Designing a Minibinder Against a NifX-Family Protein

The target is a predicted Fe-Mo cluster-binding protein of the NifX family from Lutibacter, and the sequence used here may be just one domain of it. The binder is a 64-residue miniprotein with two helices.

Target sequence: MELIVAITAQNRKEVFDHAGKCRNFLIYQLKDNKLVSKNLLELKKEETLHEFFHADQNVEEVKNPLLGVNILLTGGIGSGAIQKLGKFGVAAHIIEEKDPDLAIEKLLNGTLAAKKPAEHAESAGCNCSCGGGHHHH

Starting binder: MFEEMKTRLGALIIQFDILIIYTRQMMRKYGKTPAGRYLLSRFQRDRGPSAELVDAVEAAEAAA

Computed backbone of the complex, before any changes:
Amino acid sequence: MELIVAITAQNRKEVFDHAGKCRNFLIYQLKDNKLVSKNLLELKKEETLHEFFHADQNVEEVKNPLLGVNILLTGGIGSGAIQKLGKFGVAAHIIEEKDPDLAIEKLLNGTLAAKKPAEHAESAGCNCSCGGGHHHH
Amino acid sequence: MFEEMKTRLGALIIQFDILIIYTRQMMRKYGKTPAGRYLLSRFQRDRGPSAELVDAVEAAEAAA
Repeated sequence: MELIVAITAQNRKEVFDHAGKCRNFLIYQLKDNKLVSKNLLELKKEETLHEFFHADQNVEEVKNPLLGVNILLTGGIGSGAIQKLGKFGVAAHIIEEKDPDLAIEKLLNGTLAAKKPAEHAESAGCNCSCGGGHHHH
Repeated sequence: MFEEMKTRLGALIIQFDILIIYTRQMMRKYGKTPAGRYLLSRFQRDRGPSAELVDAVEAAEAAA
């Protein structure tokens, strides 16, 4: 059984907290409950989740490499984006683990836990601009 | 405490999605092999809703 997992990792090292703006993803290929490969995927600007979901979605067979993964793990994503990814068969989850390799190990041993979207405040999709979206504190 | 329950529930959510993904892969795999076609035909030949079993599985996966 094969599982393809993408993790938002803008700096290529740590789980990133803003899936909609993320361009760099670590792609893990798992088979028979074992890690097979780890690759870096850098999206084009128009392929980010924010741009892709706000672009023209008419009947276009837009090729987006993220739609080929089974699971997307990130430190932050809006519930609207989660639902849109679900329509394409991609299960998106928010996680606390900041080390992508540890997150995959926890997924493989069944201990990786999904978190709810931040405070149930649906930060209005992937850019989360309403009410202080991607802001620091 | 209650925090451990939340963590376990969060882990079950991911495991459930993985199970759904594997189930879909298994159904596609069996549907293309002779053994898979035989398995699916047994479910469809059981009385009552011969095709509805396949549709119900796909509907349940779409709802997940």

The target's site includes strand residues E2, L3, I71, A91 and H93, helical L107, and loop residues M1, N70, E96 and G110 through K116. All structures and binding effects described here are computed, not measured in a laboratory. The starting design, which has no reliable pose on the target, is the initial running best. Each variant is made from the running best and compared with it.

Variant I14F/D17S/I18T/M26S changes the binder's first helix, whose contacts are still undefined. It is predicted to diminish binding. No dependable pose emerges, so contacts cannot explain the result.

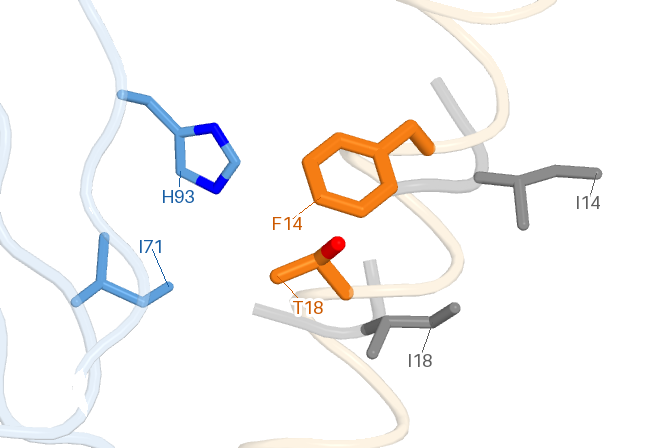
I14F and I18T near target I71 and H93, with the old binder laid onto the new pose, old side chains gray, new ones orange and target residues blue. Here and below, any dashes link polar atoms that lie close in one sampled model; the text follows the consensus of the predictions, so the two can differ.

Variant M27I/E52R changes one residue in each helix, again with no established contacts. It is favored by the calculation and becomes the running best. The binder now settles into a defined pose, yet neither I27 nor R52 touches the target consistently. The benefit may be indirect, and it cannot be assigned to either mutation alone.

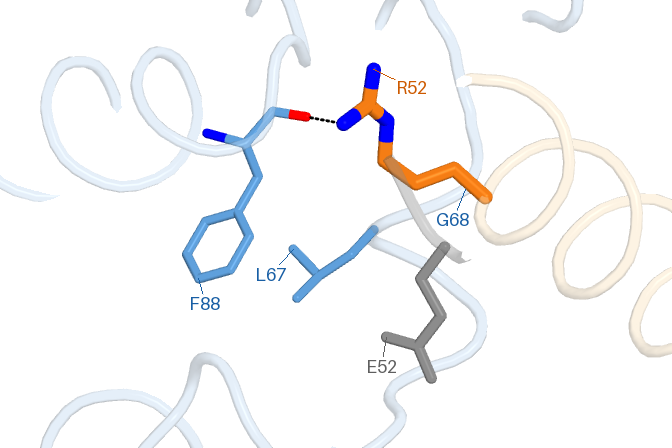
E52R near target L67, G68 and F88, with the old binder laid onto the new pose.

Mutation I21Q replaces a first-helix isoleucine that rests against target L3, N70 and I71. It is expected to hurt, and the pose becomes uncertain. A polar amide is probably a poor partner for L3 and I71, since burying it costs hydrogen bonds to water that these side chains cannot replace.

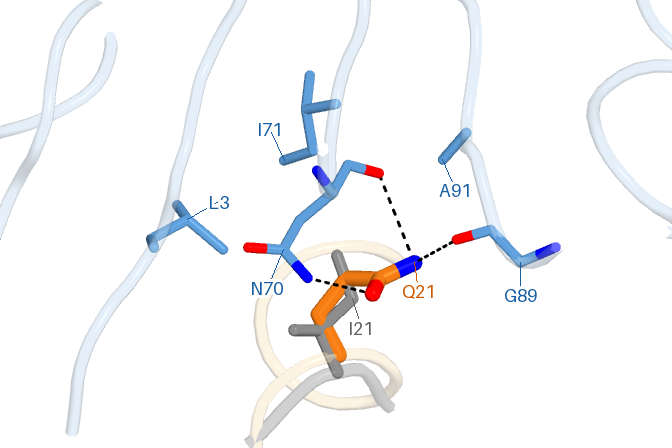
I21Q beside target L3, N70, I71, G89 and A91.

In variant I18V/I20K/R37K/A59E, only I18 has steady contacts beforehand, packing from the first helix against target L3, I71 and L107. The variant underperforms in silico. The pose shifts and V18 retains only L3, while the other new residues form no lasting contacts. Valine, one carbon smaller, may fill this hydrophobic patch less well, though the accompanying mutations could also contribute.

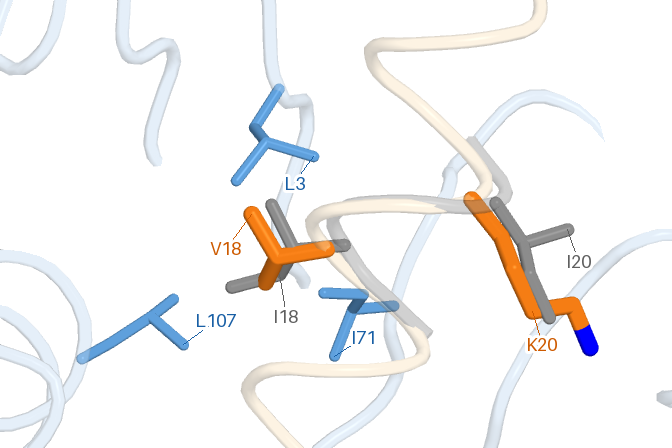
I18V and I20K, shown with target L3, I71 and L107.

Mutation I14L alters the first-helix residue nestled among target H93, L112, A113 and A114. The variant is expected to be a weaker binder, and it has no reliable pose. Leucine matches isoleucine in size and is also hydrophobic, but it branches one carbon farther from the backbone. This pocket therefore appears to select for shape as well as hydrophobicity.

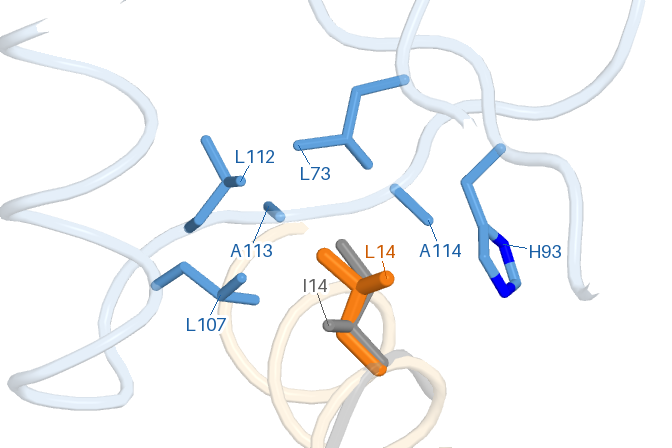
I14L among target L73, H93, L107, L112, A113 and A114.

Mutation M26G removes a first-helix side chain with no persistent target contact. It is predicted to diminish binding sharply, and the defined pose is lost. No broken contact accounts for this. Glycine's flexibility tends to destabilize helices, so the mutation may weaken the helix that presents the binding residues.

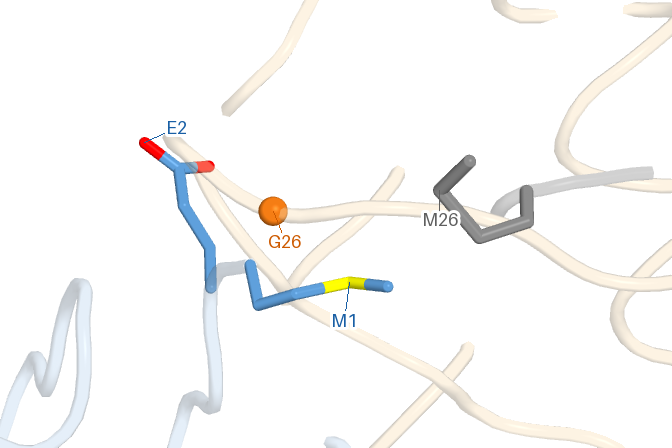
M26G near target M1 and E2, with the variant laid onto the earlier design's pose.

Variant M26I/A59I changes the same methionine and a second-helix alanine, neither in steady contact with the target. Predicted binding is about the same, and the running best stands. I26 packs against target M1, while I59 gains no partner. Position 26 seems to tolerate another substantial hydrophobic side chain, although the new contact brings no evident benefit.

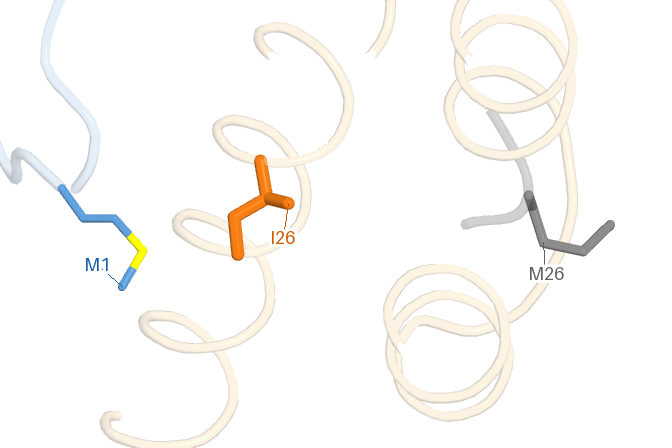
M26I beside target M1, with the old binder laid onto the new pose.

Variant I14K/A56T replaces the isoleucine held by target H93 and L112 through A114, together with a second-helix alanine that has no regular partner. It is strongly disfavored by the calculation and yields no dependable pose. Burying lysine's charge in a largely nonpolar pocket is the likely problem, but A56T is not tested separately.

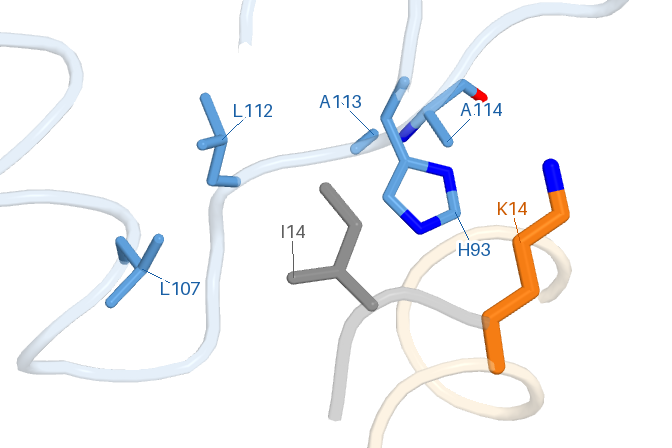
I14K among target H93, L107, L112, A113 and A114, with the variant laid onto the earlier design's pose.

Variant I14F/K32R/A51E/E58D changes that pocket isoleucine along with a loop residue and two second-helix residues that lack steady contacts. It is expected to be a much weaker binder, and its placement is uncertain. A rigid phenyl ring may not fit where even leucine is disfavored, though the four mutations cannot be disentangled here.

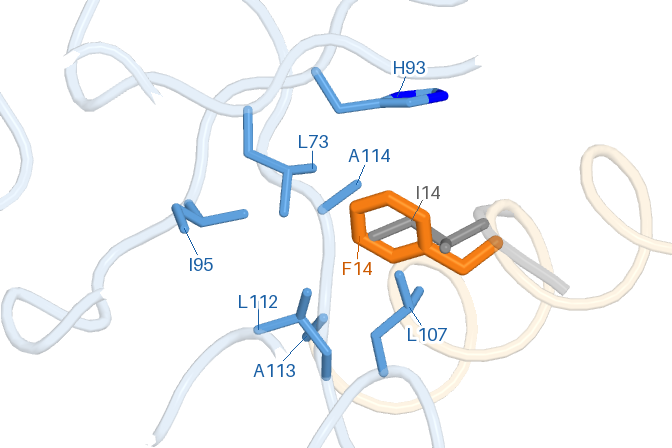
I14F among target L73, H93, I95, L107, L112, A113 and A114.

Mutation Q25K replaces a first-helix glutamine that hydrogen-bonds to the backbone of target E2. The calculation finds little difference, and the mutation is not retained. K25 keeps that bond, adds one to N70 and packs against M1. Both side chains can donate a hydrogen bond, which may be what matters here. Additional contacts do not necessarily improve a design.

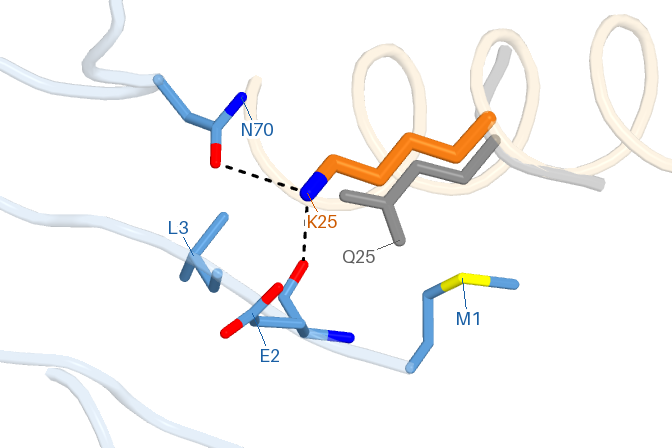
Q25K beside target M1, E2, L3 and N70.

Mutation A56E places a charge on the second helix, where alanine makes no lasting target contact. Predicted binding is essentially unchanged, so the running best keeps alanine. E56 finds no partner either, and is probably accommodated by solvent.

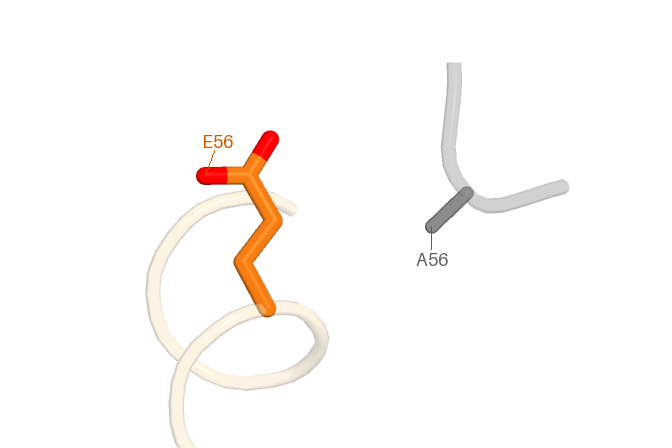
A56E, with the old binder laid onto the new pose and no target residue close enough to show.

Mutation D17L replaces a first-helix aspartate that lies against target A91 and hydrogen-bonds to H93. It is expected to hurt considerably, and no reliable pose remains. Leucine's side chain cannot accept a hydrogen bond, suggesting that this spot needs a polar partner for the histidine despite its hydrophobic surroundings.

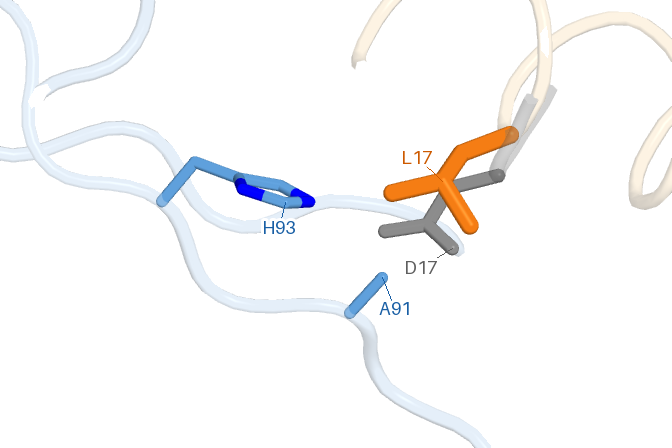
D17L beside target A91 and H93.

Variant R52F/A64Q changes a second-helix residue and the binder's C-terminal residue, neither a steady contact. It performs about equally in silico and is set aside. The new side chains also lack partners, but the pose shifts and binder E61 forms a salt bridge with target K116. Arginine thus appears dispensable at position 52.

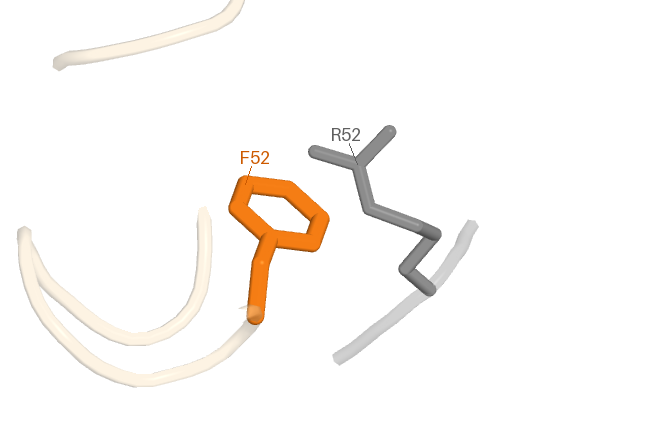
R52F, with the old binder laid onto the new pose and no target residue near enough to draw.

Mutation S50T adds a methyl group to a second-helix residue with no consistent target contact. It is predicted to boost binding greatly and gives the new running best. T50 itself makes no steady contact, but binder D55 and E58 now form salt bridges with target K116. Threonine may adjust the packing or position of the second helix so that these acids reach the lysine.

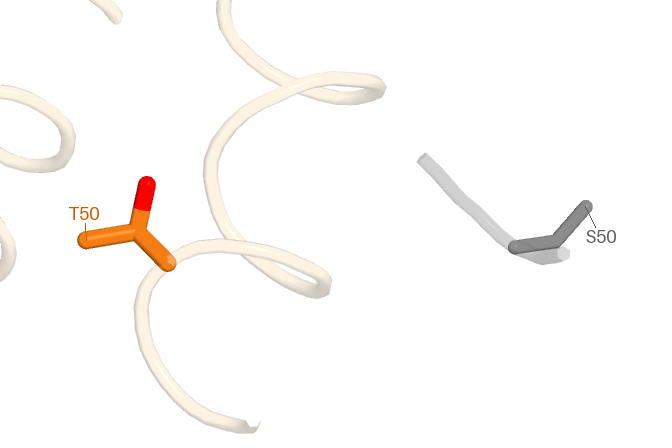
S50T, with the old binder laid onto the new pose and no target residue within drawing range.

Mutation D17K reverses the charge of the residue that contacts target A91 and hydrogen-bonds to H93. The variant underperforms badly in silico, losing its defined pose. Lysine is polar, but it is long and cannot accept a hydrogen bond. Together with D17L, this suggests a need for a compact acceptor beside H93.

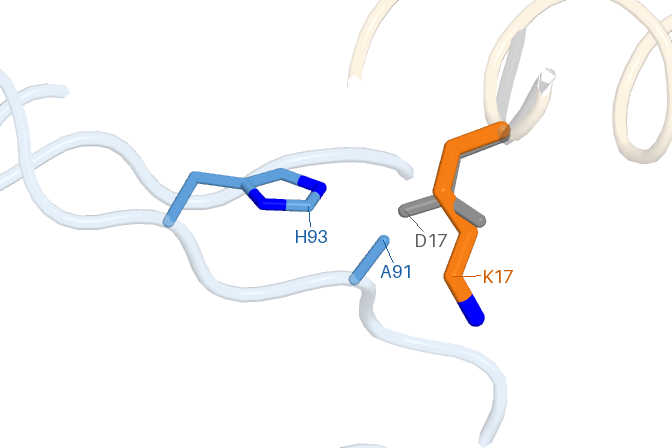
D17K next to target A91 and H93.

Variant E4Q/E58D changes a first-helix glutamate without a steady partner and the second-helix glutamate paired with target K116. Predicted binding barely moves, and the running best is unchanged. Q4 makes no regular contact, while D58 preserves the salt bridge, presumably because the flexible lysine can reach a shorter acid.

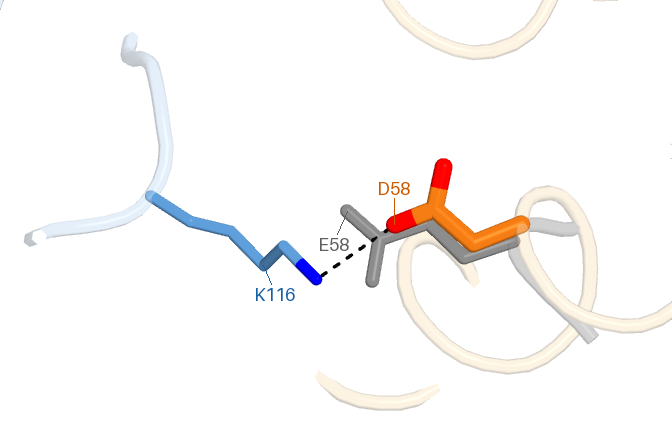
E58D beside target K116.

Variant E3I/I14Y/Q15I/Y22D alters four first-helix residues. E3 grazes target K115, Q15 brushes L107 and G110, I14 occupies its pocket by H93 and L112 through A114, and Y22 lies against M1 and L3. The variant is heavily disfavored by the calculation and has no dependable pose. Tyrosine may crowd the position 14 pocket, and aspartate at 22 trades a broad packing surface for a charge, but their separate effects are unknown.

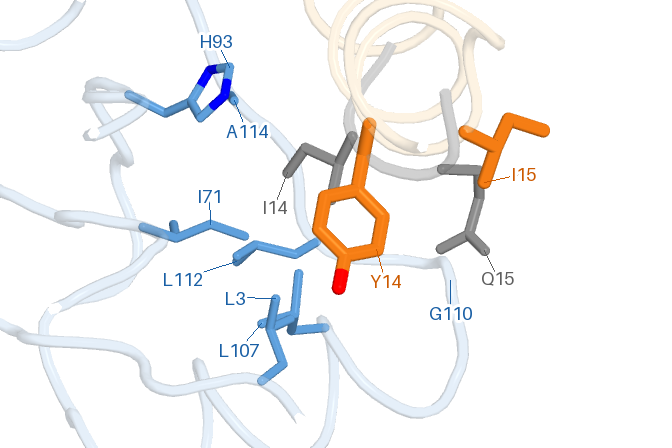
I14Y and Q15I, shown with target L3, I71, H93, L107, G110, L112 and A114.

Mutation E58D, on its own, shortens the acid paired with target K116. It is expected neither to help nor to hurt, and is not adopted at this step. The salt bridge persists, supporting the idea that charge matters more than length here.

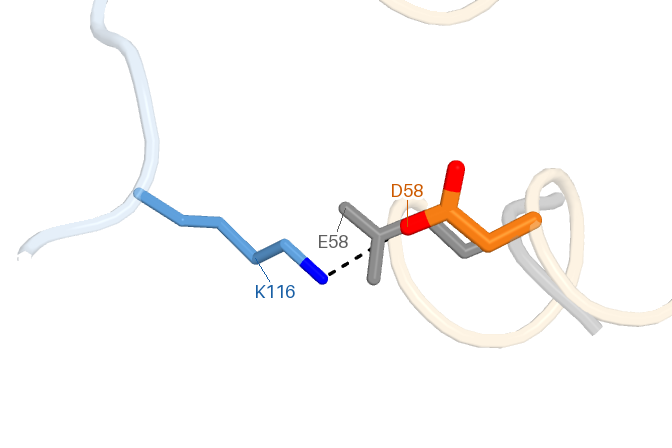
E58D alone, next to target K116.

Variant M1L/R37L/P49I/E58D combines that mutation with changes at the binder's N-terminus and in its second helix. Of the original residues, only E58 has a steady partner, target K116. The variant outperforms in silico and becomes the running best. D58 keeps the salt bridge, while binder L1, L37 and I49 make no lasting target contacts. Since E58D alone is neutral, the gain probably involves the other mutations. Replacing proline could steady the second helix, but the contacts do not settle the question.

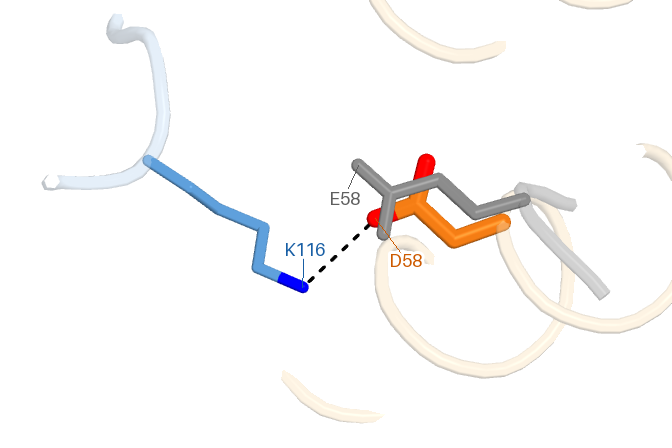
E58D with target K116 in the M1L/R37L/P49I/E58D variant.

This variant is the best design overall. It carries M1L/M27I/R37L/P49I/S50T/E52R/E58D, has a confidently modelled interface and is predicted to bind far better than the starting design.

Final binder: LFEEMKTRLGALIIQFDILIIYTRQMIRKYGKTPAGLYLLSRFQRDRGITARLVDAVDAAEAAA

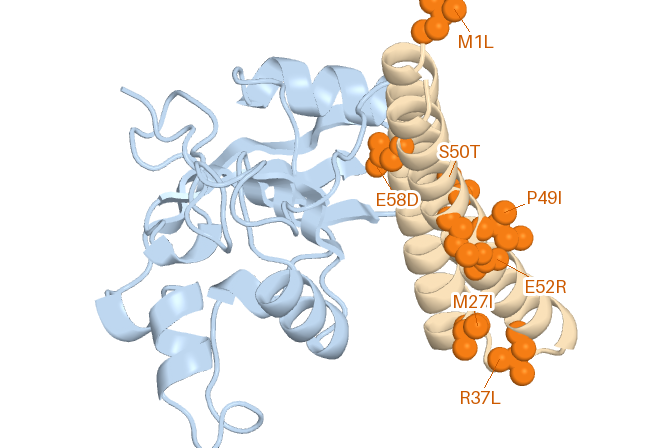
The final complex, with the target pale blue, the binder pale orange and side chains that differ from the start as orange spheres.

The predictions favor a binder whose first helix lays a hydrophobic face across this site. Position 14 prefers isoleucine, against target H93 and L112 through A114. Isoleucine also suits position 18, against L3 and L107, and position 21, against L3, N70 and I71. Binder Y22 and M26 cover target M1, with Y22 also reaching L3. Toward the other end of the helix, binder A11 packs against target T111, and G10 makes a backbone hydrogen bond with A114.

The favored polar contacts are aspartate at 17 for target H93, a hydrogen-bond donor at 25 for the backbone of E2, and second-helix acids at 55 and 58 for K116, against which binder V54 also packs. Either acid serves at 58. Binder E3 pairs with target K115, though it sits near the like-charged E96.

The calculations argue against replacing I14, even with leucine, against leucine or lysine at 17, and against glutamine at 21 or glycine at 26. They favor preserving this binding face while refining the residues that support it, most clearly with threonine at 50, which improves predicted binding without any steady target contact of its own.